Student: A cysteine lies among the helical residues of this site on the phage gp6-like head-tail connector protein from Clostridia. What suits that surface?

The target: MAYATYDFYQESFGGNAISQADFDRFAKRASEYLDLVTHGRAAFYWDDEDLVKKACCAVAEAIKINEEGGGVVAESVGKITRNYAAGITNTPNEEERLSIAVCRYLLPTGLLYLGV

The starting nanobody: QLQLVESGGGLVQPGGSLRLSCEASGSTLRIIIMAWYRQAPGKQRELVAWIDNGGETDYADSVKGRFTISRDNAKNTVYLQMNSLRPEDTAIYYCAAVQVIRGLLAIHWGKGTPVTVSS

The two are predicted to dock like this:
Amino acid sequence: MAYATYDFYQESFGGNAISQADFDRFAKRASEYLDLVTHGRAAFYWDDEDLVKKACCAVAEAIKINEEGGGVVAESVGKITRNYAAGITNTPNEEERLSIAVCRYLLPTGLLYLGV
Amino acid sequence: QLQLVESGGGLVQPGGSLRLSCEASGSTLRIIIMAWYRQAPGKQRELVAWIDNGGETDYADSVKGRFTISRDNAKNTVYLQMNSLRPEDTAIYYCAAVQVIRGLLAIHWGKGTPVTVSS
């Protein structure tokens, strides 16, 4: 099961990058990734359930971008890599795109680290 | 291994300002996010602000409009400009950095810099 529904995606997250027909597929993969990076703890986060749902939506969009070629400009050239000095912006690679999407919503939750 | 060194903390009057700095060193891996957390006595550590590689930021509601996070990627340094300080901002402020290692998130912590806002 996915942490977010299409209705939440459209109405609460305000997303428009994933069609209704595709949403469940991407949301399921996003939920699996959230379980991976939180060691299954996302399922038991009660303080603000919308943060986990928003993380699911953001990761789902990131997965869709990755499937569509990721907007890759510099990853195919190795060490030149992101053309970070080109003045356009730092373009994340596929792993970074997923990780930034998670962090945007889960950094405040404590789900991304253990202890302390 | 990645080292984070905070500076700029201290004692300040209510309404005053401080600028915290955090320099990251000792790792060749990219840092995708730098953040500030704080922990007041008897409370859990809370996120204050974060900034990613593209310059996107977010803030805790309690500091929006008063605090500004910024990053110098060439120096691997993050700053927290804290304005209009209040006694409830008193805490130890921790720098954090996020790296991706083998597809997983690694969060690294500084030792903290104390900030006291004395009325």

Tutor: We can compare mutations in the nanobody, numbering each chain sequentially. Every structure and binding outcome here is computed, with nothing measured.

Student: The binder's Arg30, in CDR1, forms a salt bridge with target Glu96. True or false: R30L would boost affinity.

Tutor: False; predicted affinity stays about level, and the start remains the incumbent, our best design so far. Leucine only grazes Glu96, but binder Asn53 gains a hydrogen bond to it, which may compensate.

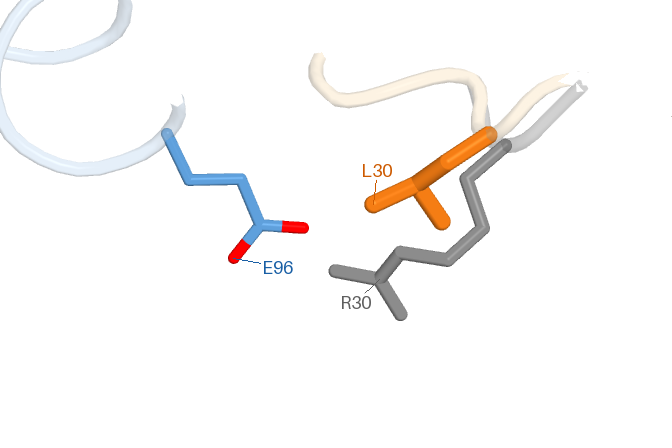
R30L beside target Glu96, with the old binder overlaid on the new pose, the old side chain gray, the new orange and target residues blue. Each close-up shows one of several predicted models, with close polar atoms joined by dashes; the text goes by what most predictions agree on, which may be fewer bonds.

Student: In CDR3, Val100 rests against target Glu95, and Ile107 against target Leu112 and Tyr113. Does V100A/I107R make the binder less effective?

Tutor: Yes, it is predicted to be less effective, so the incumbent stays. Alanine makes little contact, while arginine shifts to target Leu114 and Gly115. Despite new contacts elsewhere, framework Tyr37 loses its hydrogen bond to target Leu107, and framework Trp109 leaves target Tyr113. A charge may suit this hydrophobic patch poorly, though either mutation could be responsible.

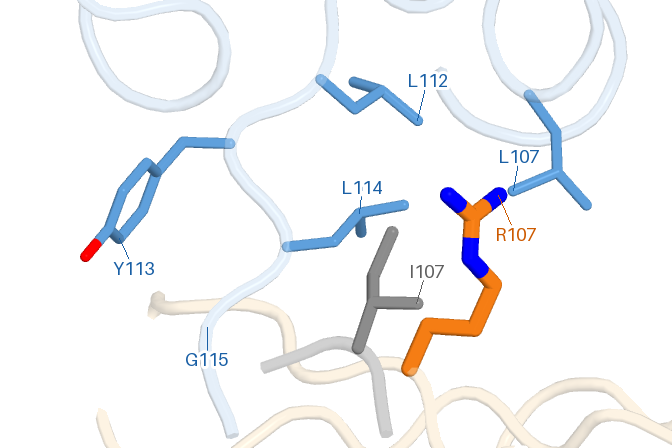
I107R with target Leu107, Leu112, Tyr113, Leu114 and Gly115.

Student: Rate I107V, which shortens that same isoleucine on target Leu112 and Tyr113: helps, hurts, or neutral?

Tutor: It helps predicted binding and gives a new incumbent. Valine keeps both contacts, and binder Asp52 gains a salt bridge to target Arg104. The smaller side chain may let the nanobody settle more comfortably.

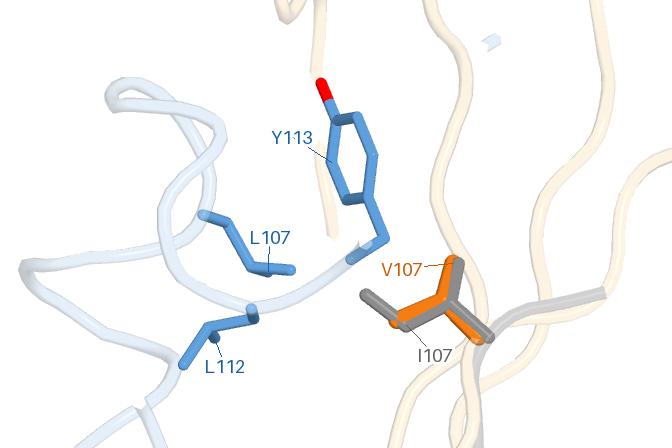
I107V with target Leu107, Leu112 and Tyr113.

Student: Binder Val100 leans on target Glu95. Briefly: V100I and binding?

Tutor: No clear predicted effect, so valine stays. Isoleucine spreads across target Glu95, Glu96 and Ser99, and the pose shifts, but the wider contact brings no evident benefit.

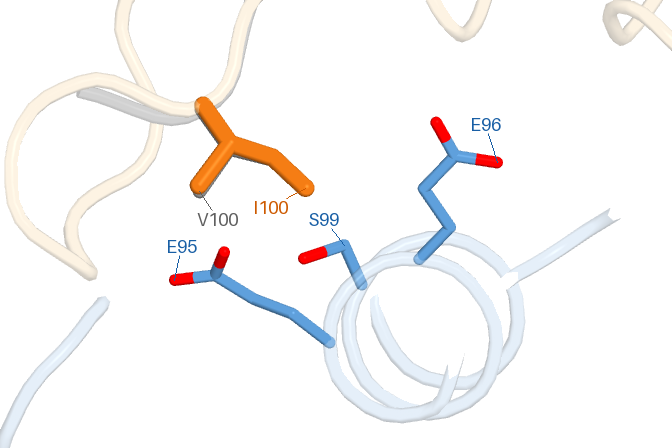
V100I with target Glu95, Glu96 and Ser99.

Student: L29E/V100S replaces that same valine along with CDR1's Leu29, which has no stable target contact. True or false: this no longer binds as well as the incumbent.

Tutor: False; it is predicted to bind better, and both mutations carry forward. Serine hydrogen-bonds to target Ser99, and the backbone of binder Gly103 to target Tyr33. However, binder Arg30 and Asp52 lose their salt bridges, and binder Val98 leaves target Cys103. The new bonds may help seat CDR3, but this trial cannot credit either mutation alone.

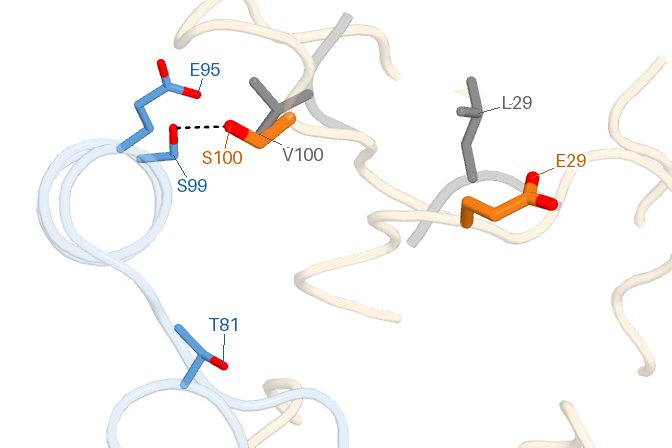
L29E/V100S with target Thr81, Glu95 and Ser99.

Student: CDR2's Asn53 now hydrogen-bonds to target Glu96, and binder Gly103 has that backbone bond to target Tyr33. Does N53Q/G103N disrupt association?

Tutor: Yes, modelled association weakens, and neither is kept. Glutamine retains the Glu96 bond and touches target Ile100, while the backbone at binder position 103 trades Tyr33 for target Glu95. Replacing glycine may disturb the loop, though the two effects are not separated.

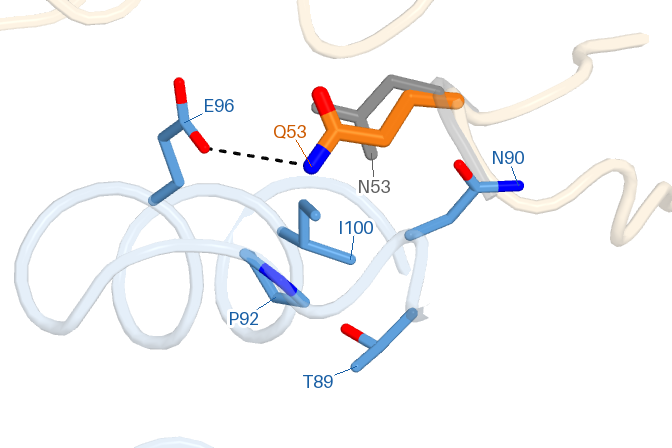
N53Q with target Asn90, Pro92, Glu96 and Ile100.

Student: Take that glycine alone, with its bond to target Tyr33. True or false: G103Q would raise affinity.

Tutor: False; computed affinity goes down, so glycine stays. Glutamine keeps the backbone bond and adds a hydrogen bond to target Thr89, so the contacts don't explain the decline. Perhaps the loop accommodates a long side chain poorly here.

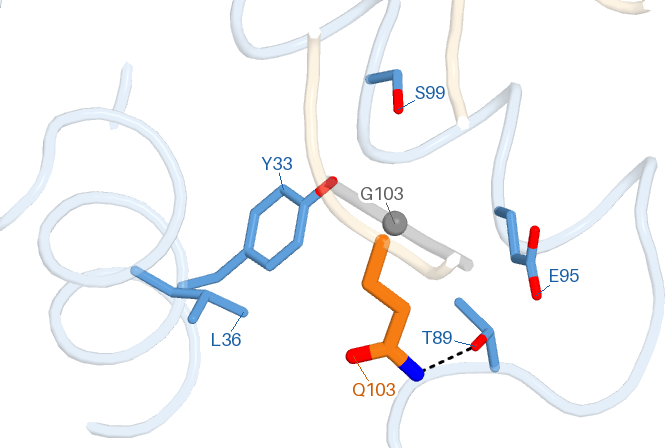
G103Q with target Tyr33, Leu36 and Thr89.

Student: CDR3's Leu105 lies against target Val37, Ser99 and Leu112. Does L105P render the binder less effective?

Tutor: No, more effective by prediction, and this becomes the incumbent. Proline nestles against target Val37, Val102 and Cys103. Binder Asp52 regains its salt bridge, binder Ser100 meets target Glu96, and the backbone of binder Gly103 bonds to target Ser99. The compact ring plausibly fits this nonpolar patch while restraining the loop in a useful shape.

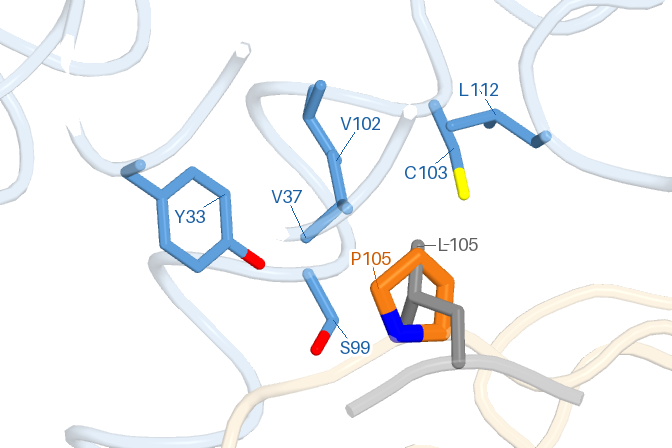
L105P with target Val37, Ser99, Val102, Cys103 and Leu112.

Student: R102N/P105W replaces that proline and CDR3's Arg102, which only brushes target Glu95. Helps, hurts, or neutral?

Tutor: It hurts predicted binding severely, and the incumbent stands. No reliable pose emerges, so there are no contacts to interpret. Tryptophan may be too bulky for proline's place, but the other mutation could contribute.

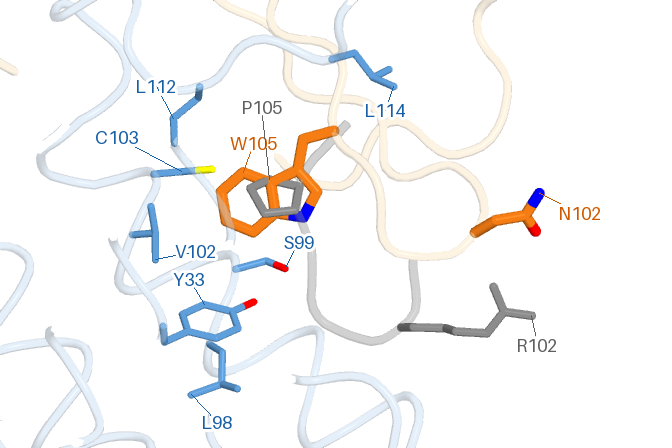
R102N/P105W with target Tyr33, Ser99, Val102 and Cys103.

Student: Binder Val107 sits on target Leu112 and Tyr113. Briefly: V107W and binding?

Tutor: It impairs modelled binding, so valine remains. Tryptophan keeps both partners and reaches target Leu107, but binder Pro105 loses target Val102 and Cys103. Extra bulk here seems to lift a neighboring part of CDR3 away.

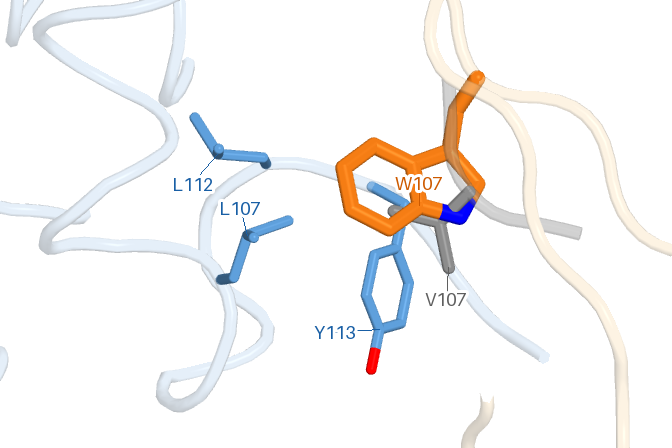
V107W with target Leu107, Leu112 and Tyr113.

Student: Binder Pro105 contacts target Val37, Val102 and Cys103. True or false: with P105M, binding falls short of the incumbent's.

Tutor: True, it is expected to bind less well, and proline stays. Methionine touches target Val37, Ser99 and Val102. Binder Val98 picks up target Cys103, but the losses include binder Asp52's salt bridge and framework Tyr37's contact with target Tyr113. Like leucine, methionine is hydrophobic yet flexible, suggesting that proline's shape matters.

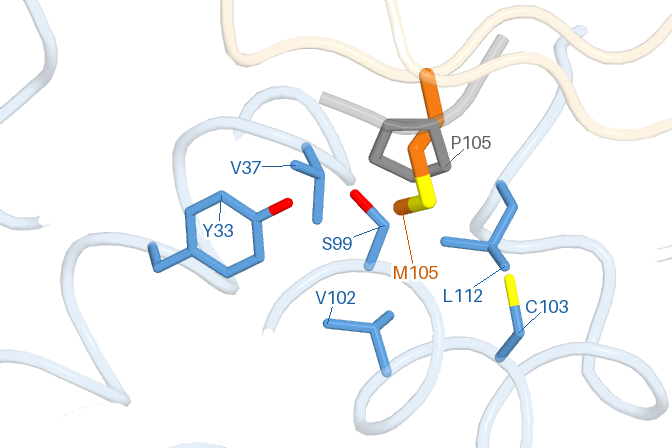
P105M with target Val37, Ser99, Val102 and Cys103.

Student: Binder Arg30 now lies against target Pro92 and forms a salt bridge with target Glu95. Does R30L disrupt association in this setting?

Tutor: No, predicted association is essentially unaffected, and the incumbent holds. Leucine finds no lasting contact. The salt bridge may be worth little, as often happens where water competes for the charges.

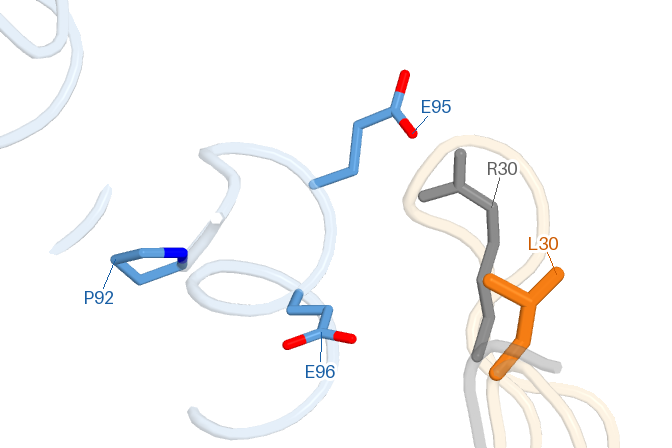
R30L with target Pro92, Glu95 and Glu96.

Student: Binder Arg102 scarcely reaches target Glu95. True or false: R102G would boost affinity.

Tutor: False; computed affinity stays about level, so arginine is retained. Glycine is just as marginal against Glu95, suggesting that this side chain contributes little.

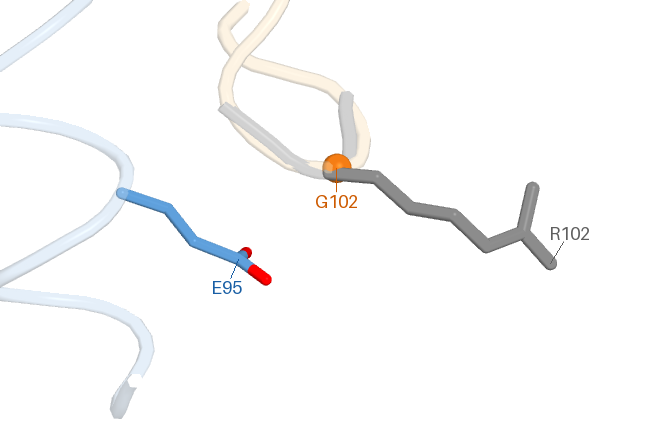
R102G beside target Glu95.

Student: R102I/G103E changes that arginine and binder Gly103, whose backbone bonds to target Tyr33 and Ser99. Does it make the binder less effective?

Tutor: Yes, far less effective in the prediction, and neither is kept. Isoleucine skims target Glu95, while glutamate loses both backbone bonds. Although some packing appears elsewhere, binder Ser100 loses its bond to target Ser99, and binder Pro105 leaves target Val102 and Cys103. Given the single mutations at these positions, glutamate is the likelier cause, perhaps through its size and its charge near Glu95.

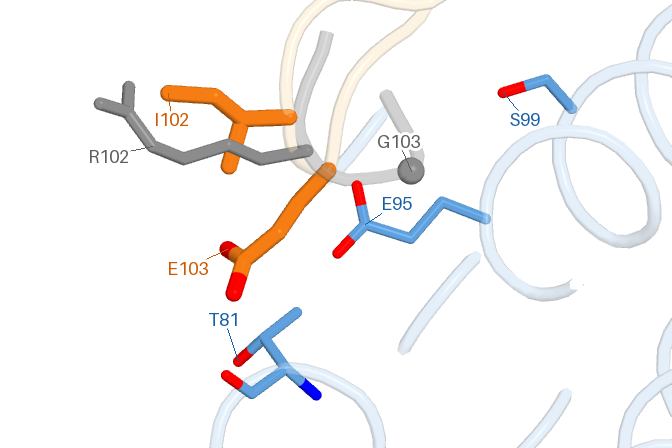
R102I/G103E with target Thr81, Glu95 and Ser99.

Student: Rate G103A/L104R, which changes the same glycine and binder Leu104, resting on target Leu36.

Tutor: Neutral for predicted binding, leaving the incumbent in place. Alanine preserves both backbone bonds and touches target Glu95 and Leu98, while arginine lies along target Leu36 and Val37. A methyl group apparently fits, and arginine's hydrocarbon stem may stand in for leucine.

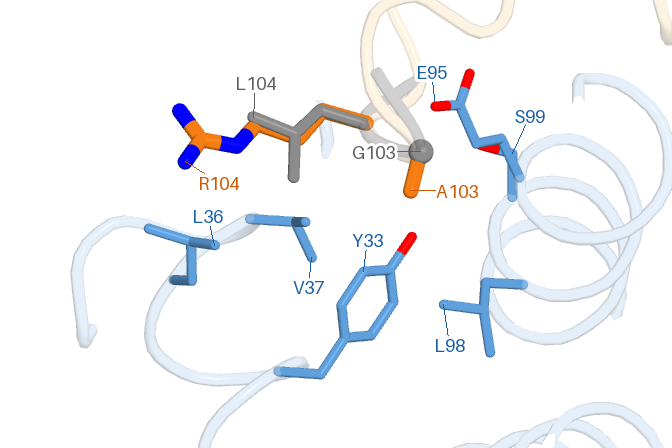
G103A/L104R with target Tyr33, Leu36, Val37, Glu95, Leu98 and Ser99.

Student: Binder Ser100 touches target Glu96 and hydrogen-bonds to target Ser99 and the Glu95 backbone. Briefly: S100L and binding?

Tutor: No appreciable effect is predicted, so serine stays. Leucine presses against Glu95 and Glu96. Binder Gly103 loses its backbone bonds, but binder Arg30 bonds to the backbone of target Pro92, and binder Val98 meets target Cys103. These contacts may offset the losses, so serine's hydrogen bonds look replaceable.

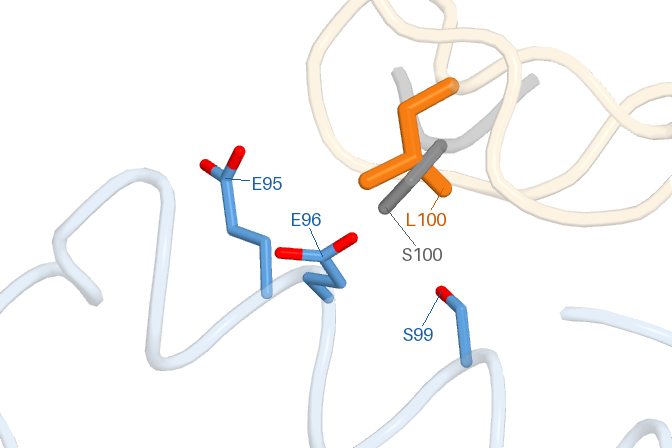
S100L with target Glu95, Glu96 and Ser99.

Student: CDR2's Glu56 forms a salt bridge with target Arg104. True or false: with E56V, the nanobody no longer binds as well as the incumbent.

Tutor: False; it is expected to bind about as well, and the incumbent is unchanged. Valine hardly reaches Arg104. Binder Asp52 also pairs with that arginine, which may make the glutamate dispensable.

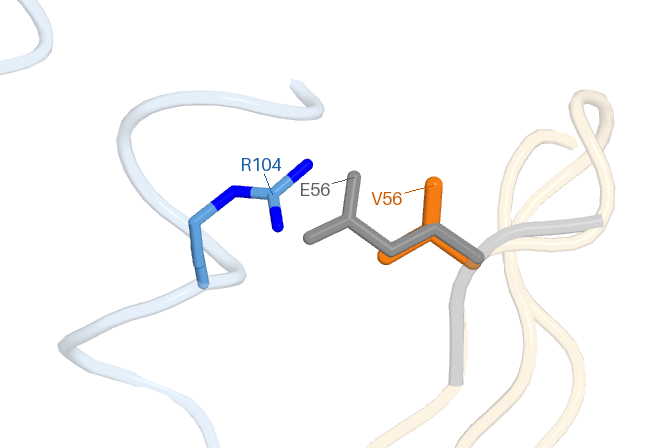
E56V beside target Arg104.

Student: Which design ranks best overall?

Tutor: The one carrying L29E/V100S/L105P/I107V. It is predicted to bind far better than the start, with a confidently modelled interface.

Its sequence: QLQLVESGGGLVQPGGSLRLSCEASGSTERIIIMAWYRQAPGKQRELVAWIDNGGETDYADSVKGRFTISRDNAKNTVYLQMNSLRPEDTAIYYCAAVQSIRGLPAVHWGKGTPVTVSS

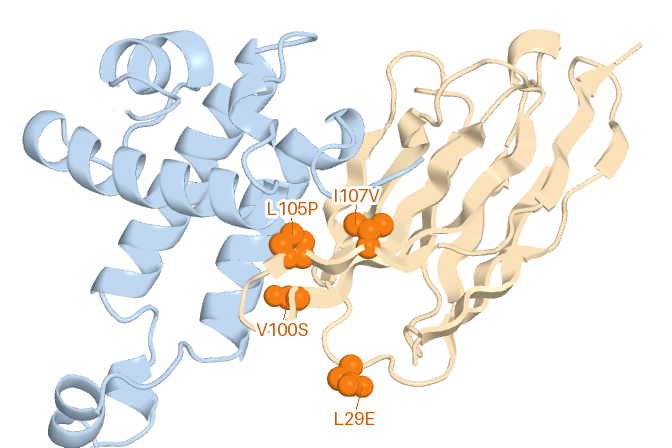
The whole final complex, with the target pale blue, the binder pale orange and side chains that differ from the start as orange spheres.

Student: So what does this target want from a binder?

Tutor: The predictions favor compact nonpolar side chains in CDR3: proline at 105 against target Val37, Val102 and Cys103, and valine at 107 against target Leu112 and Tyr113. At binder position 103 they favor glycine, with its backbone bonded to target Tyr33 and Ser99, though alanine is tolerated alongside L104R. Position 100 accepts serine or leucine in designs carrying L29E.

Around these, binder Ile33, Tyr37, Leu47 and Trp50 gather on target Leu107, binder Trp109 covers target Tyr113 and Val116, and binder Asp52 pairs with target Arg104, although no trial varies them. The salt bridges from binder Arg30 and Glu56 each appear dispensable.

The predictions disfavor side chains larger than alanine at binder position 103, flexible or bulky replacements at 105, and tryptophan or probably arginine at 107. They favor a well-seated CDR3 over extra contacts from any one side chain.